Biochemist: A tryptophan on one of the target's helices lies against leucine and methionine side chains of our starting minibinder. The target is an ATPase from Brevundimonas, with this sequence: MVRRLFSFVAAALLAATAPASAEVKSAAPGGFEVGGAITIAAPPARVWATLTAPETWWSRDHRWFKASTLSLDLSPGGCWCEQAADGRVSRHLETVLVEPGSKLVLQGGLGPLQGQGAAGGLTFSLQPEGDGTTLTWTYVVGGYATGGLEAWAAPVDGVLSAQLANLKTRVEAGD

The 74-residue binder starts as: MIEKIEKLLKRLEKRVEKREKKKDDSSTNPYKWLLEELRSQLAEVKAEGGKNVKALKLIFKMLQRIENMIDMDE

The two are predicted to dock like this:
């Protein structure tokens, strides 16, 4: 009896704090789609402010350069850029669509996909949910990569899910 | 298959660790977090019984790609 109640509570806590319901939705040599949804205990405006400041939530251990800063320019074609002090630079994504507080579409190859003949569309959507927000995200990648794109789907999904869990933690902590 | 994957994964983890120790703030190590994700995926396959041959093949294929990328950087 008591063990079942603790298991039930643990399952509820896991569902509340789980990373996005992330999954590889499809994967083939020519491309993949990954995505998920997370619930964040904060209003959309606060989620948006943090989302659009990737320096504050994207882990330093998951960046292309070891000692770098991240920035995001929300004008069309604006850069989600990584800048190292020694002059190295990477454009990871560029801004395609901004609906402030509700939708952000970026385009590009994240990290190791940049040197491949592939690119993707990364979409974030914010939906009010009670006093909180449901953030849904998708990354759709297509093109050519040596050895095909299928093997990239799961690690890409894993990295994005982990970073979005950081976003949730950062927003819910207040600053 | 799992033994082969673990051997390659361990070897690449050691190469990346050695490379990281030789570099300071000027180095990049995208391979470390890729290897961490692949180790996590291997653990999931093993927890599910180790019988998902397609997943194991994809993990191995990705490890070979990472090895090639490290080789090209050196």
């Amino acid at each position: 009896m008591v063990r079942r109640l603790f298991s039930f509570v643990a399952a509820a806590l896991l569902a509340a704090t789980a990373p996005a319901s992330a999954e590889v939705k499809s994967a083939a040599p020519g491309g993949f789609e990954v995505g998920g949804a997370i619930t964040i205990a904060a209003p959309p405006a606060r989620v948006w402010a943090t989302l659009t400041a990737p320096e504050t939530w994207w882990s330093r251990d998951h960046r292309w350069f070891k000692a770098s800063t991240l920035s995001l320019d929300l004008s069309p074609g604006g850069c989600w850029c990584e800048q190292a002090a020694d002059g190295r630079v990477s454009r990871h994504l560029e801004t395609v669509l901004v609906e402030p507080g509700s939708k952000l579409v970026l385009q590009g190859g994240l990290g190791p996909l940049q040197g491949q003949g592939a690119a993707g569309g990364l979409t974030f959507s914010l939906q009010p949910e009670g006093d909180g927000t449901t953030l849904t995200w998708t990354y759709v990648v297509g093109g050519y990569a040596t050895g095909g794109l299928e093997a990239w789907a799961a690690p890409v999904d894993g990295v994005l899910s982990a970073q979005l869990a950081n976003l949730k933690t950062r927003v819910e902590a207040g600053d | 298959m799992i033994e082969k994957i673990e051997k390659l994964l361990k070897r690449l983890e050691k190469r990346v660790e050695k490379r990281e120790k030789k570099k300071d703030d000027s180095s990049t190590n995208p391979y470390k977090w890729l290897l961490e994700e692949l180790r996590s995926q291997l653990a999931e396959v093993k927890a599910e019984g180790g019988k998902n041959v397609k997943a194991l093949k994809l993990i191995f294929k990705m490890l070979q790609r990472i090895e090639n990328m490290i080789d090209m950087d050196e």

How do they meet?

Structural biologist: Every structure and outcome here comes from computation, with no measured affinity behind it. That tryptophan is target Trp152, touched by binder Leu34 from helix 2 and Met62 and Met69 from helix 3. Helix 2 also reaches target Trp64, Pro112 and Val159, while Glu20 on helix 1 forms a salt bridge with target Lys66.

Biochemist: The first step changes binder Thr28 to Tyr, Trp33 to His, Glu37 to Tyr and Lys54 to Thr. How is the thermodynamic favourability of binding affected?

Structural biologist: It is predicted to fall sharply. Trp33 lay against target His62, Pro112 and Val159, and Lys54 paired with target Glu150. A smaller ring and a lost charge could both matter, but the variant cannot be placed reliably. The starting design remains the parent sequence, on which the next step builds.

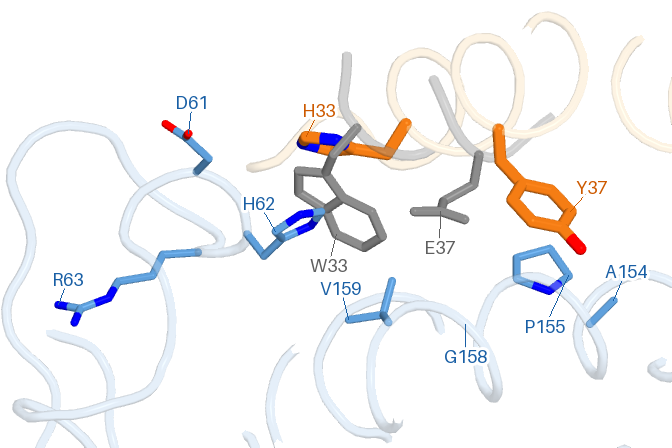
Glu37 to Tyr and Trp33 to His near target His62 and Val159, with old side chains gray, new ones orange and target residues blue. In every panel, a dashed line is a polar contact in that particular model; only those that persist from model to model count as bonds in the text.

Biochemist: Thr28 to Ile with Lys61 to Thr: keep or toss?

Structural biologist: Either; predicted binding is about the same, so the parent sequence stays. Hydrogen bonds to the backbones of target Trp64 and Gly147 disappear, as does binder Ser26's bond to target Arg88, while Thr61 touches target Ala151. Those bonds seem dispensable here.

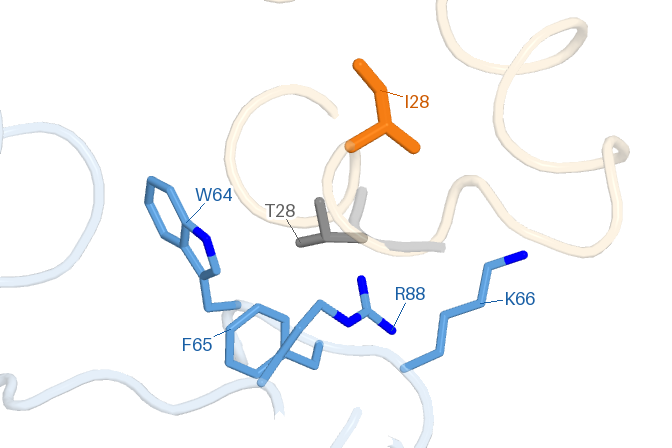
Thr28 to Ile beside target Trp64 and Phe65.

Biochemist: Choose a label for Glu37 to Asn with Met69 to Gln: beneficial, detrimental or neutral.

Structural biologist: Detrimental, by prediction. Glu37 rested on target Pro155 and Gly158, and Met69 on target Trp152. The new contacts are uncertain, but asparagine has less reach, and polar glutamine may suit an aromatic surface less well than methionine.

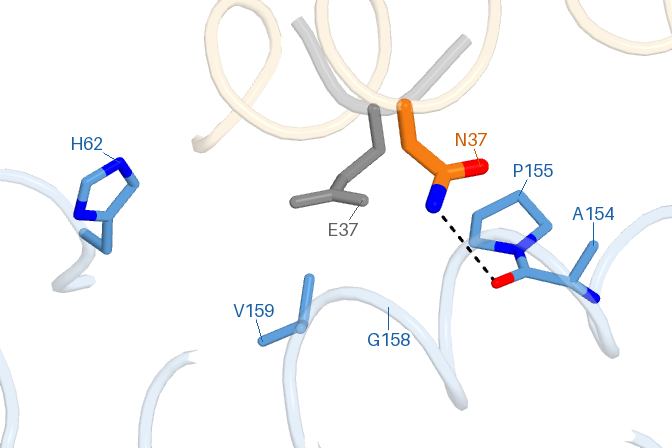
Glu37 to Asn near target Pro155 and Gly158.

Biochemist: True or false: Ser27 to Lys, Asn29 to Asp, Gln41 to Val and Leu58 to Gly together change binding very little.

Structural biologist: False; modelled binding deteriorates greatly, with no dependable arrangement. Gln41 touched target Ala154, and Leu58 covered target Glu150 and Ala151. Glycine removes that cover and may loosen helix 3, though its effect isn't isolated.

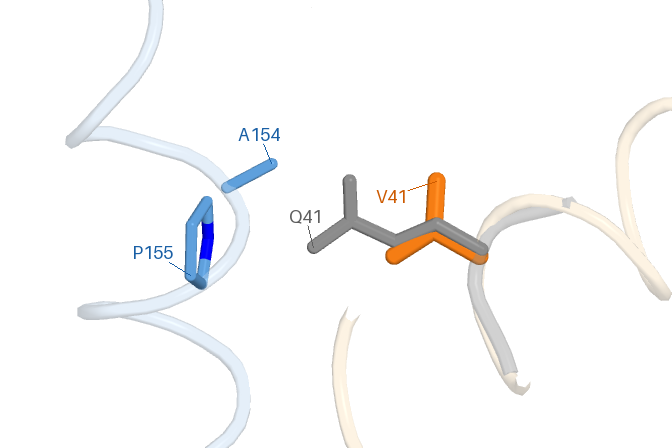
Gln41 to Val near target Ala154 and Pro155, with the variant overlaid on the earlier pose.

Biochemist: What do Pro30 to Gln and Arg65 to Ile do to the favourability of binding?

Structural biologist: It rises greatly in the prediction, and this becomes the parent sequence. On helix 2, Gln30 keeps proline's contact with target Trp64 and also reaches Gly111 and Pro112. On helix 3, Arg65 only grazed target Thr146, whereas Ile65 settles against Gly147 and Trp152.

The binder shifts too. Its Asp24 gains a salt bridge with target Arg88, its Ser26 moves from that arginine to target Trp64 and Phe65, and its Thr28 releases those aromatics. Isoleucine plausibly suits the tryptophan's nonpolar face, and removing proline may relax helix 2, but neither substitution can take sole credit.

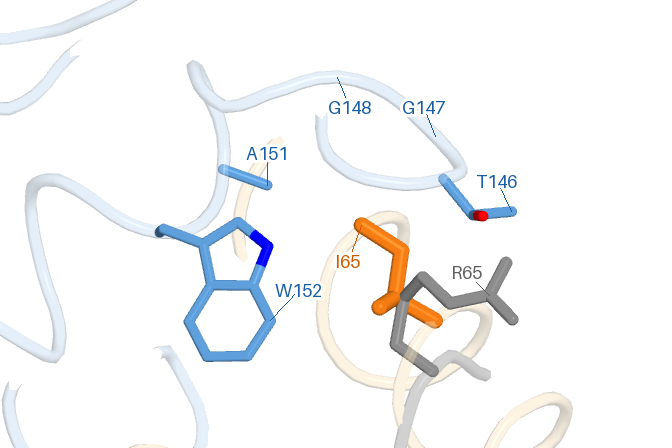
Arg65 to Ile beside target Thr146, Gly147 and Trp152.

Biochemist: Leu58 to Val with Lys61 to Tyr: keep or toss?

Structural biologist: Toss; binding is predicted to be far worse. These helix 3 residues together covered target Gly147, Glu150 and Ala151. Valine is shorter and less suited to a helix, and tyrosine may be too bulky, although no trustworthy pose confirms either explanation.

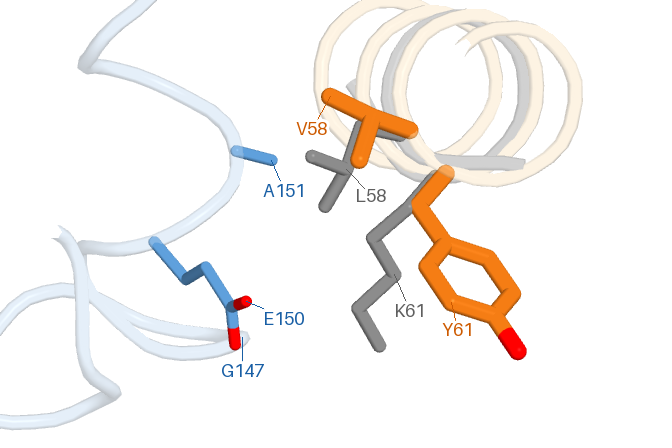
Lys61 to Tyr and Leu58 to Val near target Gly147, Glu150 and Ala151.

Biochemist: Which label fits Ser26 to Met, Asn29 to Ile, Trp33 to Val and Ile65 to Tyr?

Structural biologist: Strongly detrimental, as computed. Val33 retains target His62 but loses Pro112 and Val159, and Ile29 cannot make asparagine's hydrogen bond to the backbone of target Trp64. Met26 loses target Phe65, which Ile29 picks up. Tyr65 stays on target Trp152 and hydrogen-bonds to Gln116, apparently too little compensation.

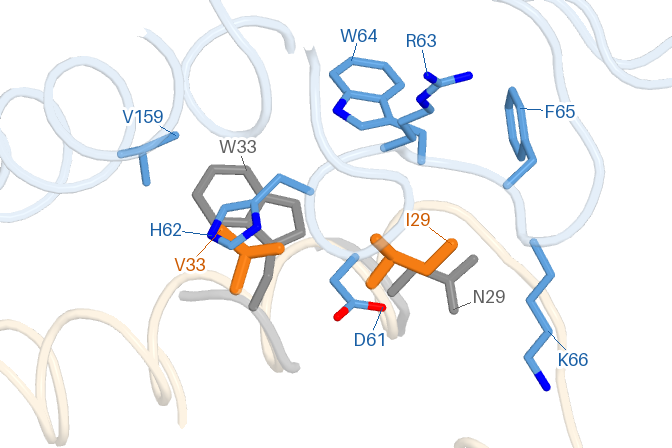
Asn29 to Ile and Trp33 to Val near target His62, Trp64 and Val159.

Biochemist: True or false: Lys18 to Glu with Gln30 to Glu makes little difference to binding.

Structural biologist: True in the prediction, and neither is carried forward. Position 18, on helix 1, has no lasting contact either way. Glu30 preserves glutamine's packing, probably through its similar shape, and adds a hydrogen bond to target Trp64, while binder Ser26 loses target Phe65.

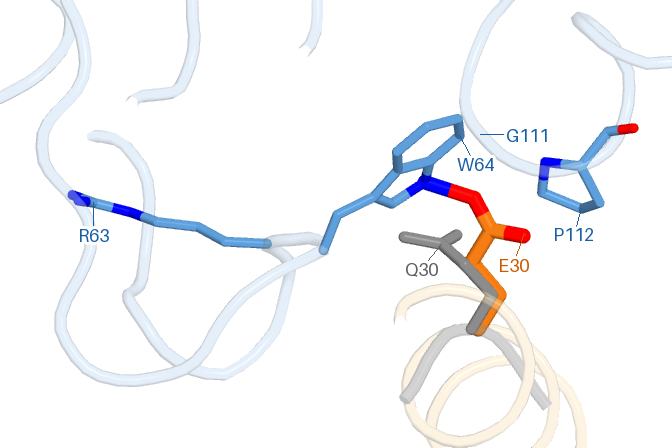
Gln30 to Glu beside target Trp64, Gly111 and Pro112.

Biochemist: How does the favourability of binding respond to Leu34 to Lys with Gln41 to Tyr?

Structural biologist: It is expected to drop steeply. Leu34 lay against target Pro112 and Trp152, where burying a charge would probably be costly. Gln41's amide, which bonded to the backbone of target Ala154, also goes. The variant's own placement is unresolved.

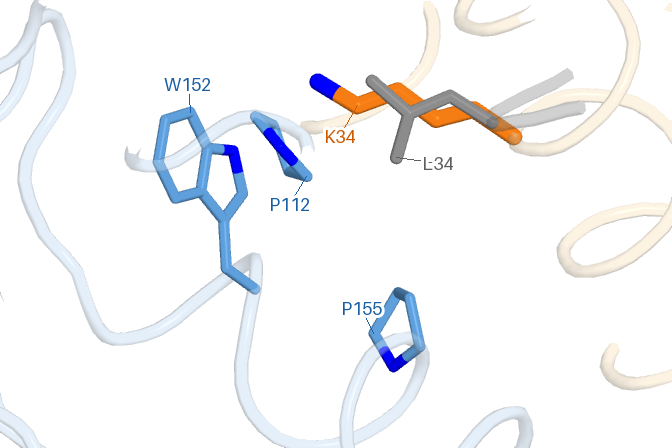
Leu34 to Lys near target Pro112 and Trp152.

Biochemist: Keep or toss Ser26 to Ile, Gln30 to Leu, Leu34 to Tyr and Met62 to Tyr?

Structural biologist: Toss; computed binding is much worse, and no convincing complex emerges. Met62 fitted against target Ala151, Trp152 and Pro155, sharing the tryptophan with binder Leu34. Rigid tyrosines may crowd that patch, while the other substitutions could disturb packing around target Trp64.

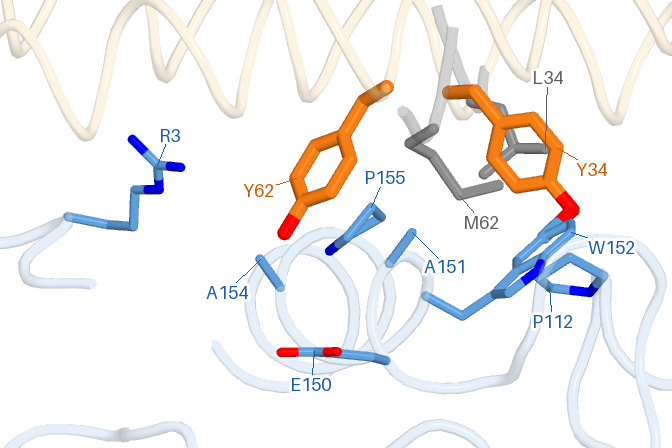
Met62 to Tyr and Leu34 to Tyr around target Pro112, Ala151 and Trp152.

Biochemist: Is Leu38 to Arg with Ile65 to Met beneficial, detrimental or neutral?

Structural biologist: Predicted to be severely detrimental. Leu38 touched target Pro155, a nonpolar ring offering arginine no charge partner. Methionine stays hydrophobic but may fit target Trp152 differently from isoleucine. The geometry is uncertain, and their effects can't be separated.

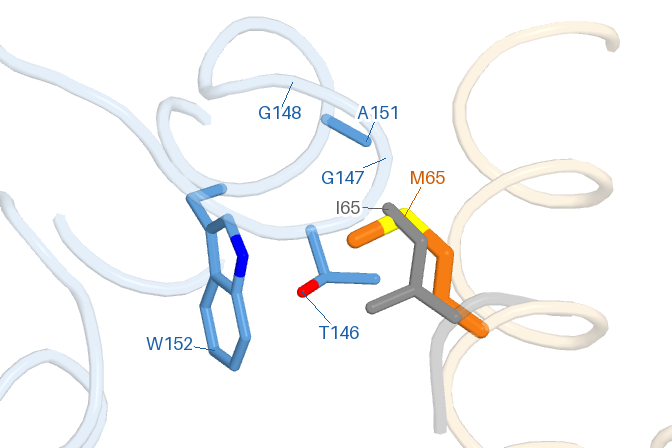
Ile65 to Met beside target Gly147 and Trp152.

Biochemist: True or false: Phe60 to Tyr with Asp73 to Ala leaves binding much as it is.

Structural biologist: True, as modelled, so the parent sequence stands. Neither helix 3 position engages the target steadily, before or after. Some packing lapses elsewhere, including binder Ile65 against target Trp152; the contacts don't explain why that is tolerated.

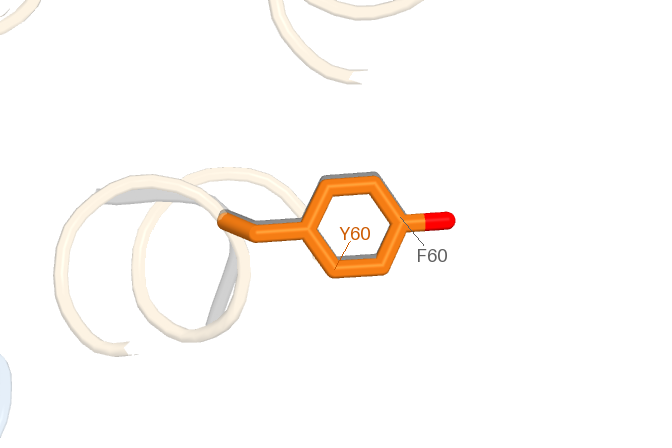
Phe60 to Tyr, with no target residue close enough to draw.

Biochemist: Does binding become more or less favourable with Ser27 to Thr and Glu37 to Leu?

Structural biologist: Less, according to the prediction. Leu37 keeps target Pro155 and Gly158 and even adds Val159. Position 27 loses its faint touch on target Trp64, and binder Gln30 loses target Gly111. The cause is unclear, but added hydrophobic contact evidently guarantees no gain.

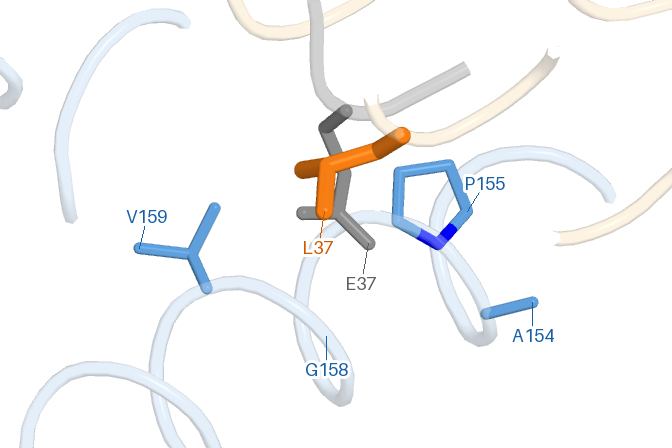
Glu37 to Leu near target Pro155, Gly158 and Val159.

Biochemist: Ser27 to Asn, Leu34 to Arg, Glu37 to Phe and Gln41 to Glu: keep or toss?

Structural biologist: Toss; predicted binding worsens greatly, leaving the pose in doubt. Arginine brings charge to where leucine met target Pro112 and Trp152, and phenylalanine adds bulk where glutamate met target Pro155 and Gly158. Either could unseat helix 2.

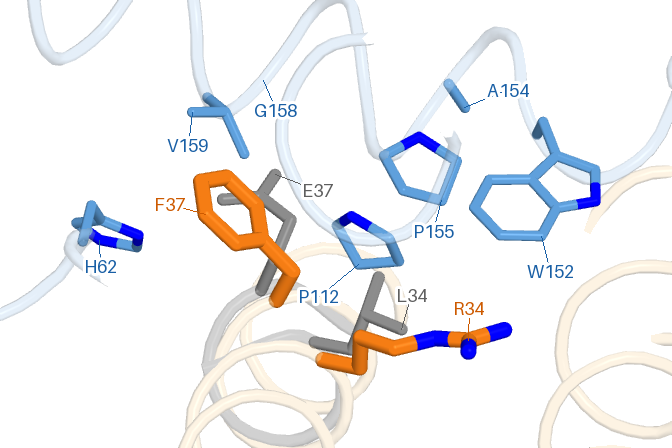
Glu37 to Phe and Leu34 to Arg near target Pro112, Trp152 and Pro155.

Biochemist: What label would you give Ser27 to Glu, Asn29 to Gln, Gln41 to Asn and Ala43 to Glu?

Structural biologist: Beneficial in the prediction, and all four enter the parent sequence. Gln29 gives up the backbone hydrogen bond to target Trp64 but still lies against it and reaches Lys66. Asn41 loses the bond to target Ala154, now merely brushing it, and neither glutamate holds a steady contact. The contacts don't readily explain the gain. Glutamate at 27 and glutamine at 29 may favour the helix, or added negative charge may complement target Lys66 and Arg88 from a distance.

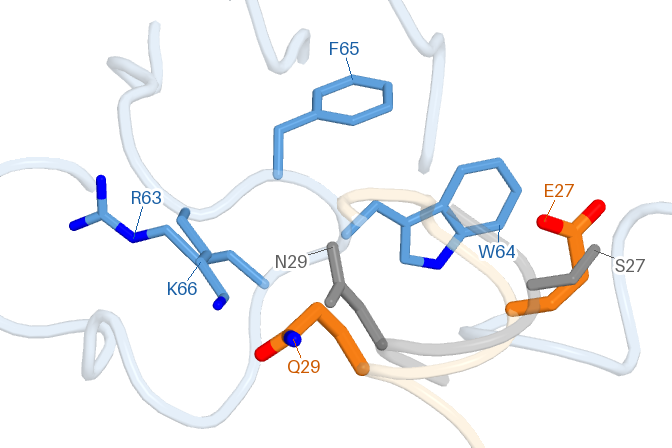
Asn29 to Gln and Ser27 to Glu near target Trp64 and Lys66.

Biochemist: True or false: against this parent sequence, Ser26 to Met with Trp33 to Glu changes binding very little.

Structural biologist: False; binding is expected to deteriorate. Met26 keeps serine's contacts with target Trp64 and Phe65. Trp33 spanned target His62, Gly111, Pro112 and Val159, whereas Glu33 reaches only the valine, so losing the broad ring is the likelier cause.

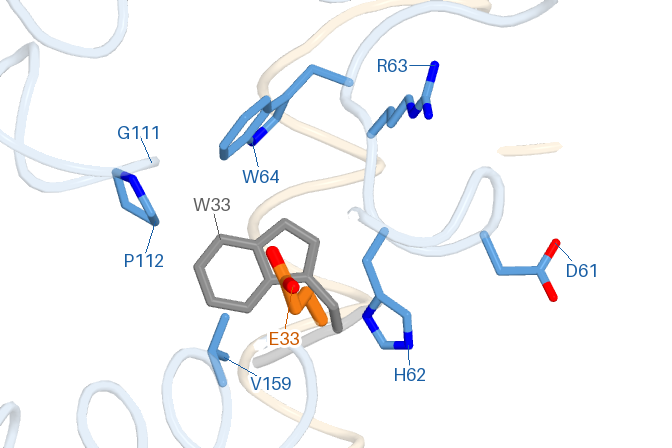
Trp33 to Glu among target His62, Gly111, Pro112 and Val159.

Biochemist: How do Asp24 to Glu and Glu37 to Gln affect the favourability of binding?

Structural biologist: It goes down in the prediction. From the binder's loop, Asp24 held target Arg88 through a salt bridge and a backbone hydrogen bond; the longer Glu24 rests on target Lys66 instead. Gln37 keeps glutamate's packing but lacks its charge. Either conservative change could be responsible.

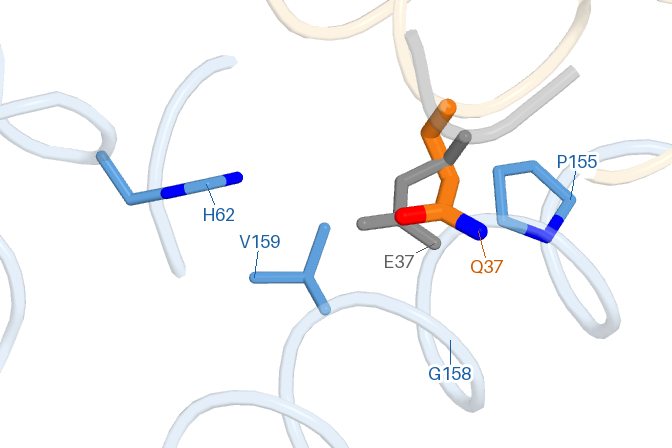
Glu37 to Gln beside target Pro155, Gly158 and Val159.

Biochemist: Keep or toss Asp24 to Pro, Ser26 to Gly, Gln29 to Asn and Met62 to Gly?

Structural biologist: Toss; modelled binding is far poorer, without a reliable pose. Proline removes the charge partner of target Arg88, and the glycines strip side chains from target Trp64, Phe65, Ala151 and Trp152, perhaps also weakening the binder's helices.

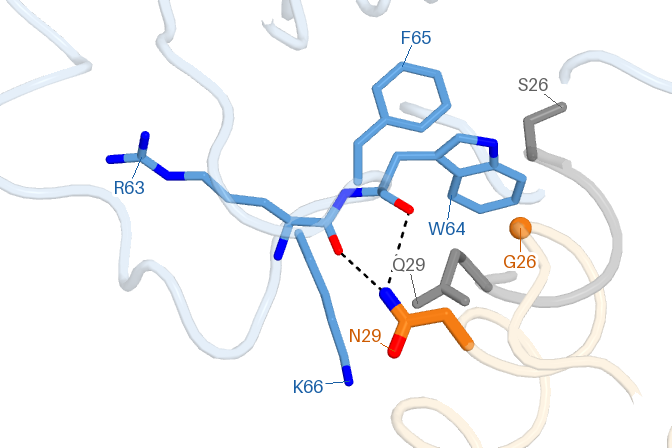
Gln29 to Asn and Ser26 to Gly near target Trp64, Phe65 and Lys66.

Biochemist: Which design comes out best overall?

Structural biologist: The one combining Pro30 to Gln and Arg65 to Ile with Ser27 to Glu, Asn29 to Gln, Gln41 to Asn and Ala43 to Glu. Its interface is confidently modelled, and its predicted binding is far better than the start's: MIEKIEKLLKRLEKRVEKREKKKDDSETQQYKWLLEELRSNLEEVKAEGGKNVKALKLIFKMLQIIENMIDMDE

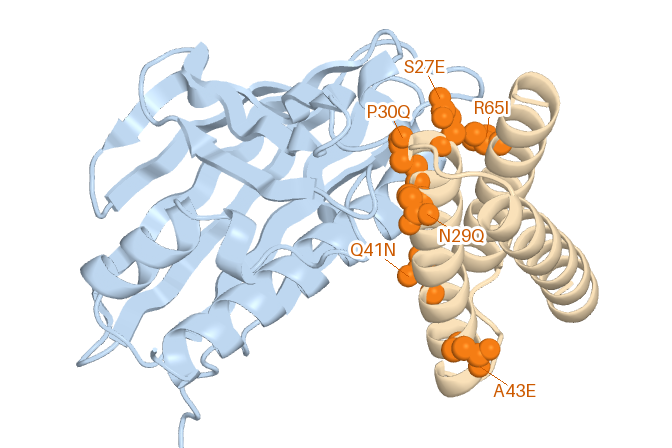
The final complex, with the target pale blue, the binder pale orange and side chains that differ from the start as orange spheres.

Biochemist: So what does this target want from a binder?

Structural biologist: The predictions favour nonaromatic hydrophobic side chains on and around target Trp152, supplied by binder Leu34, Leu38, Leu58, Met62, Ile65 and Met69. They favour a broad ring, binder Trp33, across target His62, Pro112 and Val159, and glutamine or glutamate at binder position 30 against target Trp64 and Pro112. Binder Asp24 and Glu20 provide acidic partners for target Arg88 and Lys66, and every step replacing binder Glu37, beside target Pro155, fares worse.

Because the substitutions come in groups, each preference is an inference. With that caution, the predictions argue against charge at binder positions 34 and 38, tyrosine at 34 and 62, a smaller residue at 33, and glycine in place of the side chains that helix 3 lays on the target.